The target was the rod shape-determining protein RodA from Neisseria.

Target sequence: MKITENHIDEATSFFSSSQGILHIGEQTYSEPICWQDGKVSIIPQTTIEELNEQIFISAIETAENRPEVIIIGTGAKQKFLHPKIAAALSAYGIGFECMNTASACRTLVLLQGEGRNTWAWLWP

Starting nanobody, numbered sequentially rather than by an antibody scheme: QVQLVESGGGLVQAGGSLRLSCTASGRTSSLLTMAWFRQAPGKEREFLATVYWDDGTTYYMDSVKGRFTISRDKGKNTVYLQMDSLKPEDTAVYYCTARFRDDPSKKYWGQGTQVTVSS

The predicted pose of the binder on its target:
């Protein structure tokens, strides 16, 4: 069985965040990223305050599949986003969760382990 | 069962305007959104704008914001795309789409209408 939890912690997780650096698989990122359909892309917007429901509606309308939930990692501290975003996604039956990026990474590891289709926007 | 019929396409000079219409039939009591896409020759389909059916809230891609206006007439189950200040780059087949509340993951497509903008 596994040894202590610290031995298998953030350093071995598929998603982790530390000191403004995102670790996703074997790659690292210091810029905001989008995780969608097993791929990472660099987000054109550089600040969380530039998010609105338009970005998510566009992604949903463009994609062949849709997620069960979208996770937002807001950086070192949790930030609050306009409630219209969650409302717009709820009409599609898609969950929307915001949290600090370290928490978002832990949540993504859990959801990935459950086989859930999850998209994420993460600020280091 | 669901049908979407576009109209209003055609040939127009650069700087001109066109108004596209799309009428939905079948399952219209559960309309969630209607939207417009386009596909230019040799390019992938591009989302342009959507309107939420109940409250009329609209969303636009930056490429058309300020030039194109989506609107709807709930009584006629019709969505419109008013296209102003047309450019040759707007030449494409324009498609209407709809999503319904009982299965919002499924997108229904019209046959498309050709818009050609001449310089």
């Amino acid at each position: 069985m596994k040894i202590t939890e610290n031995h298998i912690d953030e350093a071995t997780s598929f998603f982790s965040s530390s000191q403004g650096i995102l670790h996703i698989g074997e790659q690292t990122y210091s810029e905001p990223i989008c995780w969608q359909d097993g791929k990472v892309s660099i987000i054109p917007q550089t600040t969380i305050e530039e998010l609105n429901e338009q970005i998510f509606i566009s992604a949903i309308e463009t994609a062949e599949n849709r997620p069960e939930v979208i996770i937002i990692g807001t950086g070192a501290k949790q930030k609050f986003l306009h409630p219209k975003i969650a409302a717009a996604l709820s009409a599609y039956g898609i969950g929307f969760e915001c949290m600090n990026t370290a928490s978002a990474c832990r949540t993504l590891v859990l959801l990935q382990g459950e086989g859930r289709n999850t998209w994420a926007w993460l600020w280091p | 069962q669901v049908q979407l019929v576009e109209s209003g396409g055609g040939l127009v000079q650069a700087g001109g305007s066109l108004r596209l219409s799309c009428t939905a039939s079948g399952r219209t009591s559960s309309l969630l959104t209607m939207a417009w896409f386009r596909q230019a020759p040799g390019k992938e389909r591009e989302f342009l704008a959507t309107v939420y059916w109940d409250d009329g809230t609209t969303y636009y891609m930056d490429s058309v914001k300020g030039r194109f206006t989506i609107s709807r007439d709930k009584g006629k189950n019709t969505v419109y795309l008013q296209m102003d200040s047309l450019k040759p780059e707007d030449t494409a087949v324009y498609y209407c789409t709809a999503r319904f509340r009982d299965d919002p993951s499924k997108k229904y497509w019209g046959q498309g209408t050709q818009v050609t903008v001449s310089s």

Every structure and binding outcome described here was computed, not measured.

The first design made Y52F and R99F. In CDR2, Y52 had hydrogen-bonded to the backbone of target A88 and lain against A88, A91 and Y92. In CDR3, R99 had formed a salt bridge with target E61 and touched Y92. Modelled in complex, the variant was seemingly a weaker binder, so the starting nanobody remained the incumbent. No reliable pose emerged, but removing two polar interactions together was a plausible cause.

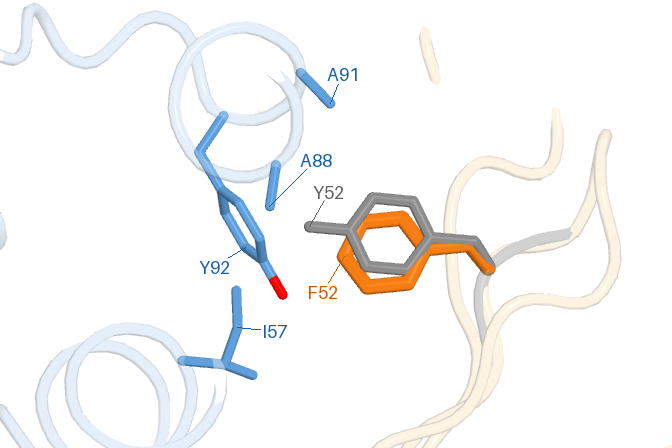
Y52F on the earlier pose beside target I57, A88, A91 and Y92, with the old side chain gray, the new one orange and the target blue. Dashes in these pictures mark polar contacts in a single prediction; some don't hold up in repeat predictions, and the text doesn't count them.

The second design paired L32S in CDR1 with S105A in CDR3. L32 had rested on target A91, and S105 on target R66. After these substitutions, predicted affinity was much higher, and both were carried forward. S32 only grazed A91, while A105 stayed against R66. Binder Y52 reached target I57, and binder Y59 gained a hydrogen bond to target E53. However, binder R99 drew near the like-charged R66, and binder K107 lost its hydrogen bond to the target E61 backbone. The smaller side chains may have let the nanobody seat better.

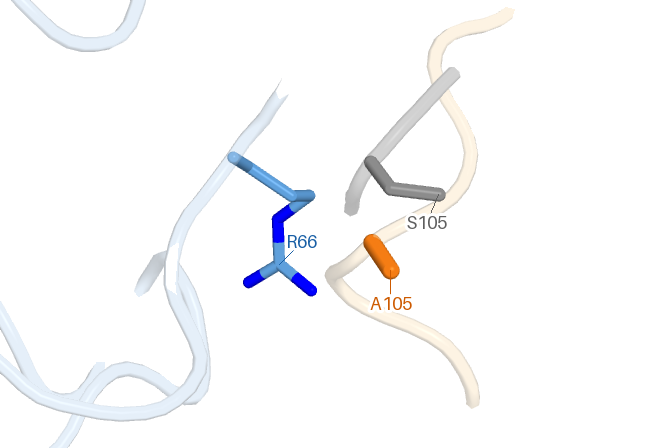
S105A beside target R66.

Next came T50V, R99W and A105Q. T50 had brushed target I57 and Y92, R99 had paired with target E61, and A105 had touched target R66. This binder was predicted to bind about as strongly as the incumbent, which stayed. W99 lay against R66 and Y92, while V50 and Q105 made only glancing contacts. Binder S32 gained a hydrogen bond to the target A91 backbone, and binder T33 and Y52 met Y92. These gains perhaps offset losing the salt bridge and some of binder Y59's hold on target E53 and Q54.

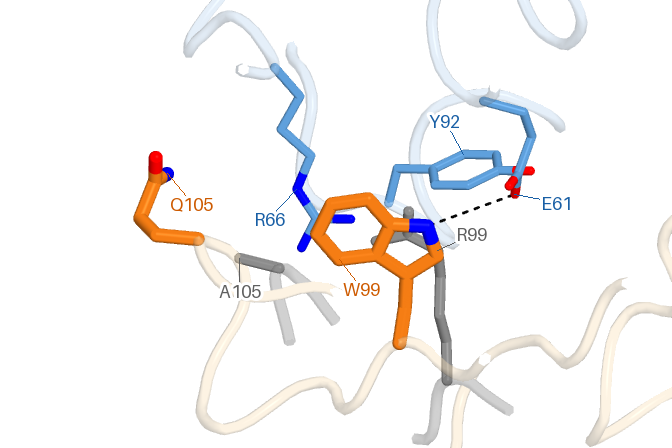
R99W and A105Q with target E61, R66 and Y92.

The fourth design combined T33N, R99F and A105F. T33 had skimmed target A91, R99 had engaged target E61 and Y92, and A105 had met target R66. These substitutions greatly weakened predicted binding and were dropped. The complex could not be placed with confidence. Possibly the phenylalanines crowded the area around R66 without compensating for the salt bridge.

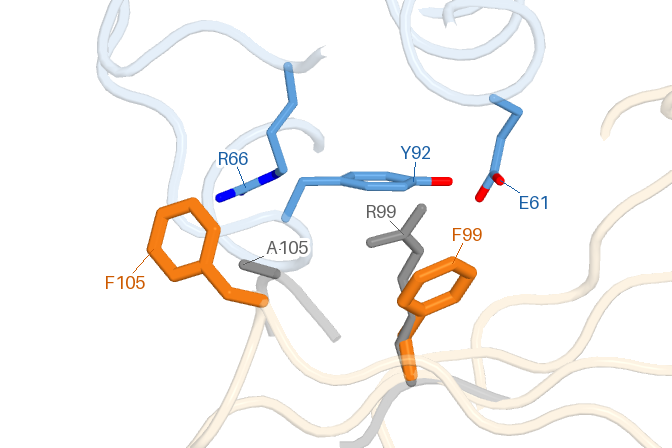
R99F and A105F on the earlier pose, with target E61, R66 and Y92.

The fifth design carried Y52Q, R99Y and A105F. Y52 had covered target I57, A88 and A91, while R99 and A105 had faced target E61, R66 and Y92. Taken as a whole, the variant was expected to bind far less tightly than the incumbent and was set aside. Its pose was uncertain, so lost nonpolar contact at 52 and added bulk in CDR3 were only candidate explanations.

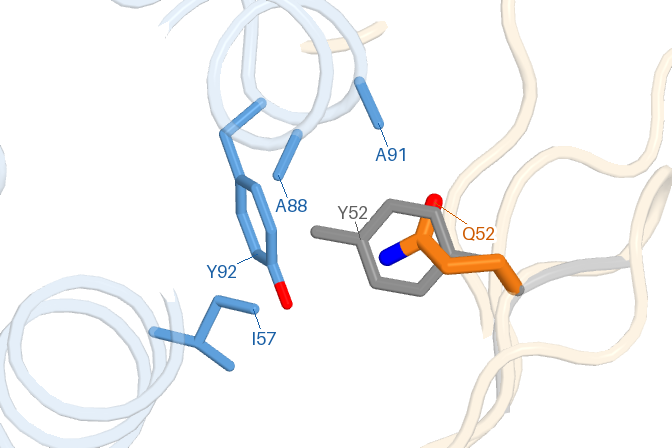
Y52Q on the earlier pose, with target I57, A88, A91 and Y92.

S32K, Y52N and P104F followed. S32 had grazed target A91, Y52 had bonded to the target A88 backbone, and P104 had nestled against target Y92 and G93. The modelled variant was seemingly a much weaker binder and was not kept. It had no dependable pose. Replacing proline may have loosened CDR3, and lysine and asparagine probably suited the alanine patch poorly.

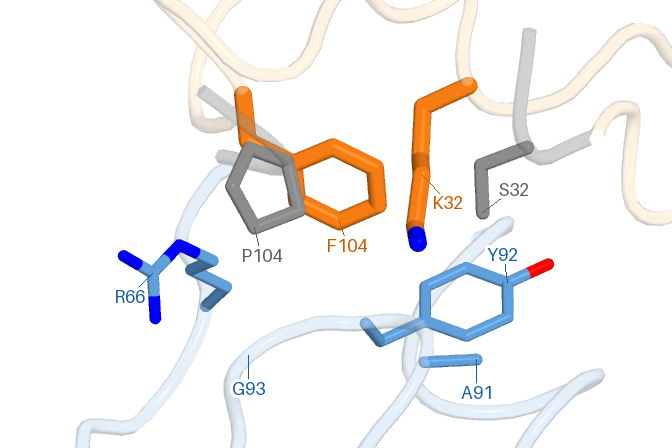
P104F and S32K with target R66, A91, Y92 and G93.

The seventh design made T33S and Y59V. T33 had lightly touched target A91, and Y59 had spanned target E53, Q54 and I57, hydrogen-bonding to E53. After the pair, computed affinity was far lower, and the incumbent stood. With no trustworthy structure, the loss could not be assigned to either the threonine's missing methyl group or the shorter reach at 59 in this background.

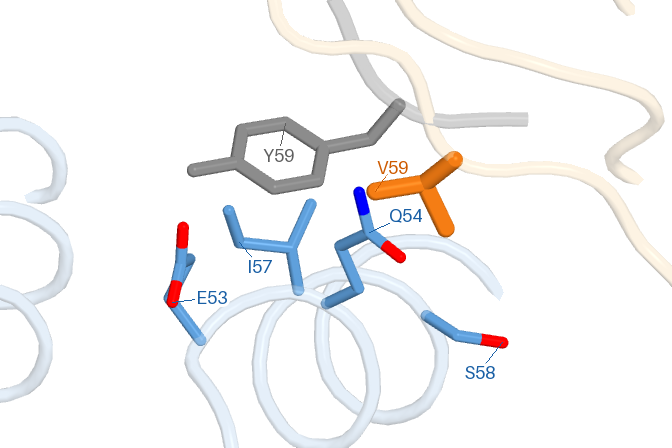
Y59V with target E53, Q54, I57 and S58.

The eighth design joined Y52F to K107S. Y52 had contacted target I57, A88 and A91, and K107 had formed a second salt bridge with target E61. This binder was predicted to bind much more weakly than the incumbent and was discarded. No convincing pose was found. Lost charge pairing with E61 was a likely contributor, although Y52F was never tested alone.

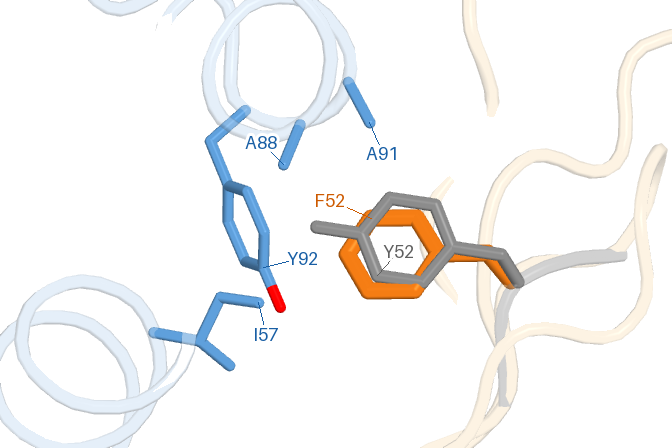
Y52F on the earlier pose, near target I57, A88, A91 and Y92.

The ninth design introduced Y52I, Y59A and R101P. Y52 had lain on target I57, A88 and A91, and Y59 on target E53, Q54 and I57, each making a hydrogen bond. R101 had made no lasting contact. Together the substitutions strengthened predicted binding, and this design became the incumbent.

Both hydrogen bonds disappeared, but I52 still met A88 and A91, and A59 met Q54 and I57. Binder S32 gained a hydrogen bond to the target A91 backbone, binder T33 reached target Y92, and framework F47 reached target T62. Compact nonpolar side chains may have allowed a closer fit that made the tyrosines' bonds dispensable. P101 had no steady contact either, though it might have stiffened CDR3.

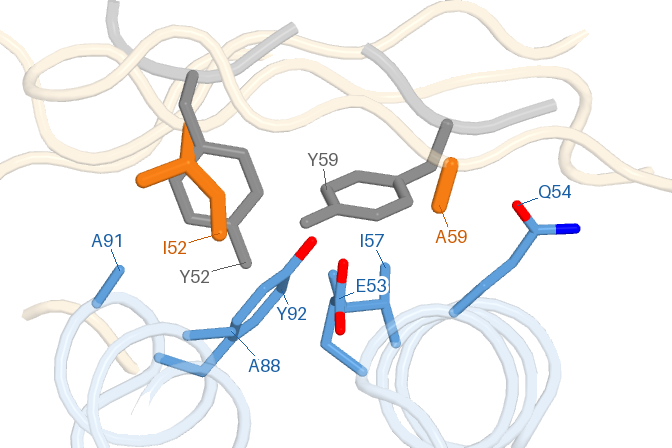
Y52I and Y59A with target E53, Q54, I57, A88, A91 and Y92.

The tenth design made S32M, I52V and T57W. S32 had bonded to the target A91 backbone, I52 had touched target A88 and A91, and binder T57 had sat against target E53 and K84. This variant was expected to bind far less tightly than the incumbent and went no further. Its placement was unresolved. Methionine could not supply serine's hydroxyl, and tryptophan may have been too large.

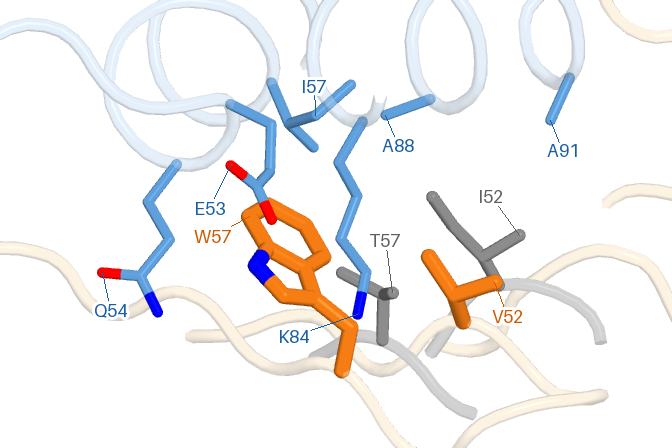
T57W and I52V with target E53, Q54, I57, K84, A88 and A91.

T33L and R99G came next. Both original residues had leaned on target Y92, and R99 had also paired with target E61. Modelled with the target, the variant appeared to be a far weaker binder and was dropped. No clear pose resulted, but glycine would have given up the salt bridge with no side chain to offer Y92, and leucine may have fitted poorly.

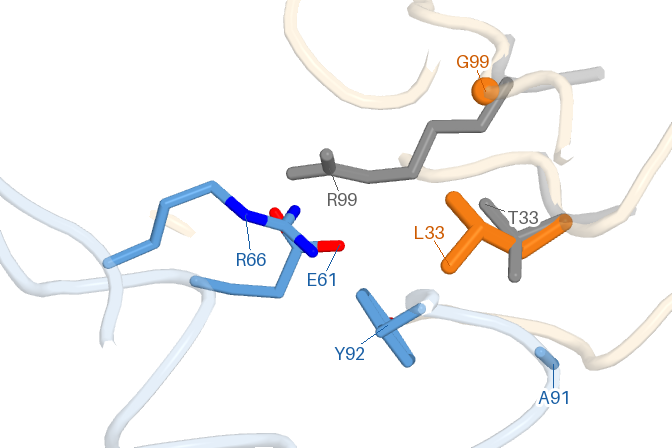
R99G and T33L on the earlier pose, with target E61, R66, A91 and Y92.

The twelfth design combined S29F and A59V. S29 had had no regular partner on the target, and A59 had touched target Q54 and I57. After these substitutions, predicted affinity was higher, and both passed into the incumbent. V59 kept the same partners, and F29 made no steady contact. Binder I52 gained target Y92, while binder T50 lost target I57. Valine may have filled the space better, though the contacts did not settle which substitution helped. Its earlier poor showing alongside T33S suggested that the surrounding residues mattered.

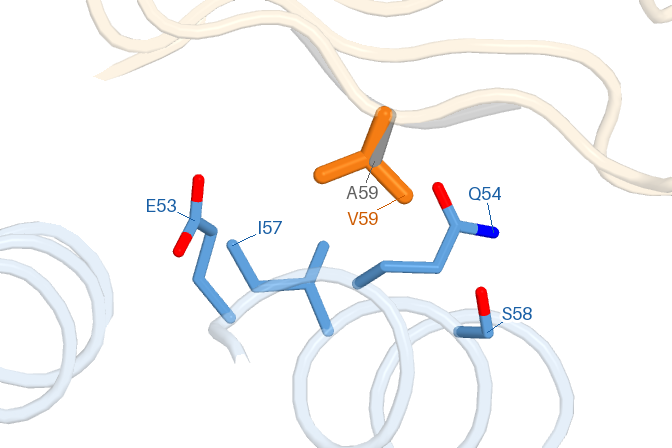
A59V with target E53, Q54, I57 and S58.

The thirteenth design carried I52L, D55Y and P104V. I52 had contacted target A91 and Y92, D55 had brushed target K84, and P104 had rested on target Y92 and G93. This binder was predicted to bind far more weakly than the incumbent and was not retained. L52 met target A88 and A91, Y55 grazed target A87, and V104 kept proline's partners while adding a backbone hydrogen bond to target R66. Binder S32 and T57, however, lost their hydrogen bonds to target A91 and K84, which probably outweighed the gain.

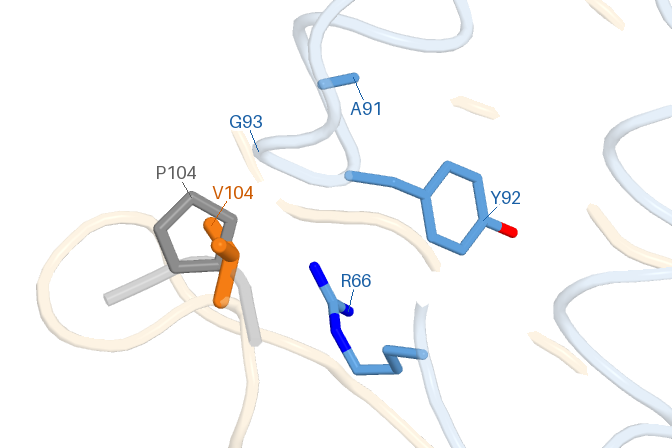
P104V with target R66, A91, Y92 and G93.

S32Y, I52F and K107R followed. S32 had bonded to the target A91 backbone, I52 had lain on target A91 and Y92, and K107 had paired with target E61. The substitutions sharply weakened predicted binding, leaving the incumbent in place. There was no credible pose. Because arginine preserved the charge, crowding by two new rings near A91 seemed the likelier cause.

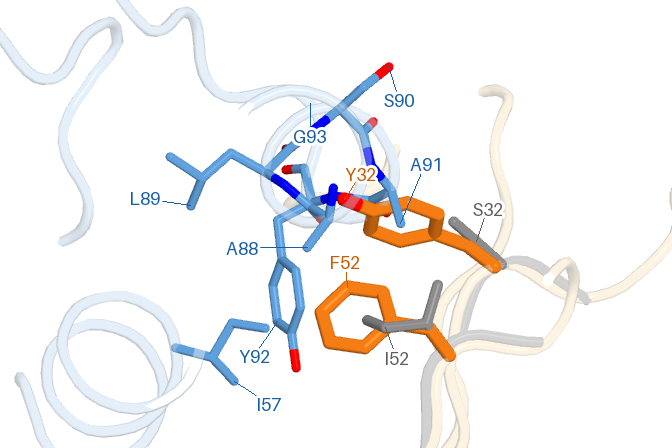
I52F and S32Y on the earlier pose, with target I57 and A88 through G93.

The fifteenth design made T33M and R99E. T33 had sat against target A91 and Y92, and R99 had bridged to target E61 close to R66. The variant was expected to hold the target much less tightly and was set aside. Although its pose was unreliable, glutamate would plausibly have repelled E61, whatever it gained from R66, and methionine may have added crowding.

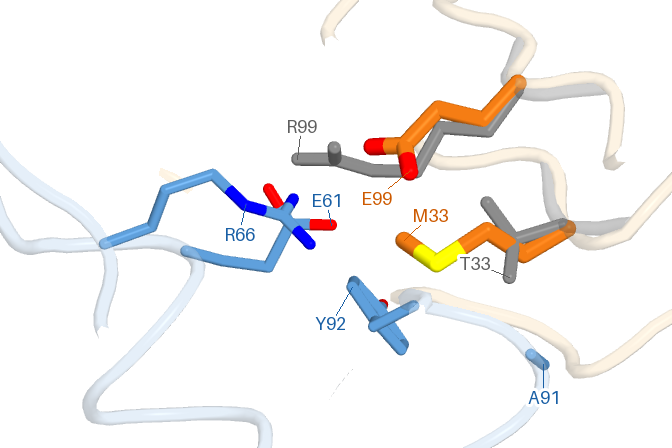
R99E and T33M on the earlier pose, with target E61, R66, A91 and Y92.

The sixteenth design paired I52D with V59Q. I52 had covered target A91 and Y92, and V59 had covered target Q54 and I57. In the model this was seemingly a much weaker binder, and the incumbent stayed. No firm pose emerged. Burying charged or polar groups against these largely nonpolar surfaces was probably costly.

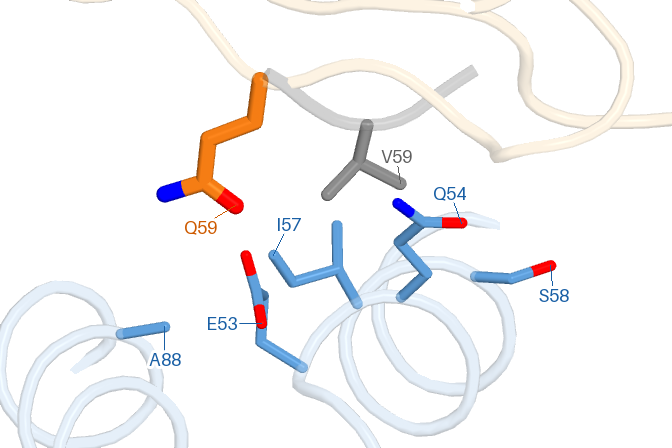
V59Q with target E53, Q54, I57, S58 and A88.

The seventeenth design combined T50R and D55Y. T50 had hydrogen-bonded to target Y92, and D55 had only just reached target K84. After these substitutions, computed affinity was far lower, and neither was kept. The binding geometry was uncertain. Arginine may have been too long for threonine's place, but D55Y had appeared only in much poorer designs and could not be cleared.

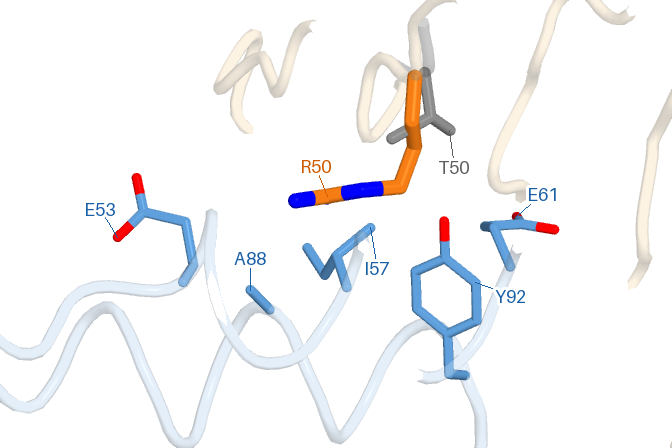
T50R on the earlier pose, with target E53, I57, E61, A88 and Y92.

The best design overall was the twelfth, which carried S29F, L32S, Y52I, Y59V, R101P and S105A relative to the start. Its interface was modelled with confidence, and its predicted binding was far stronger than the starting nanobody's.

Final sequence: QVQLVESGGGLVQAGGSLRLSCTASGRTFSLSTMAWFRQAPGKEREFLATVIWDDGTTVYMDSVKGRFTISRDKGKNTVYLQMDSLKPEDTAVYYCTARFPDDPAKKYWGQGTQVTVSS

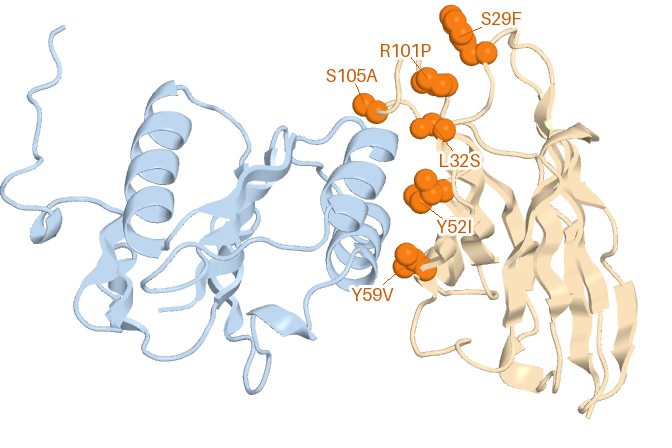
The final complex, with the target pale blue, the binder pale orange and side chains that differ from the start as orange spheres.

The predictions favored compact side chains against the target's helical surface. Around target A91 and Y92, that meant binder S32 bonding to the backbone, T33 and I52 packing closely, T50 bonding to the tyrosine, and P104 covering Y92 and G93. Facing target Q54 and I57, they favored alanine or valine at binder position 59, at least alongside I52 and T33. Binder T57 held target E53 and K84, and a small A105 suited target R66.

Target E61 was best served by positive charges at binder positions 99 and 107, although one design with W99 broke even. The framework also contributed, with F37, F47 and M61 against target E61 and T62, and the backbone of Y60 bonded to target Q54. These framework positions were never varied.

The predictions disfavored designs with bulk at binder positions 32, 33, 50, 55 or 57, phenylalanine at 104 or 105, aspartate or an amide at 52, or glycine or glutamate at 99. Even designs with valine or leucine in place of I52 fared poorly. Every design changed several residues at once, so these preferences were inferred from combinations and not established for any single substitution.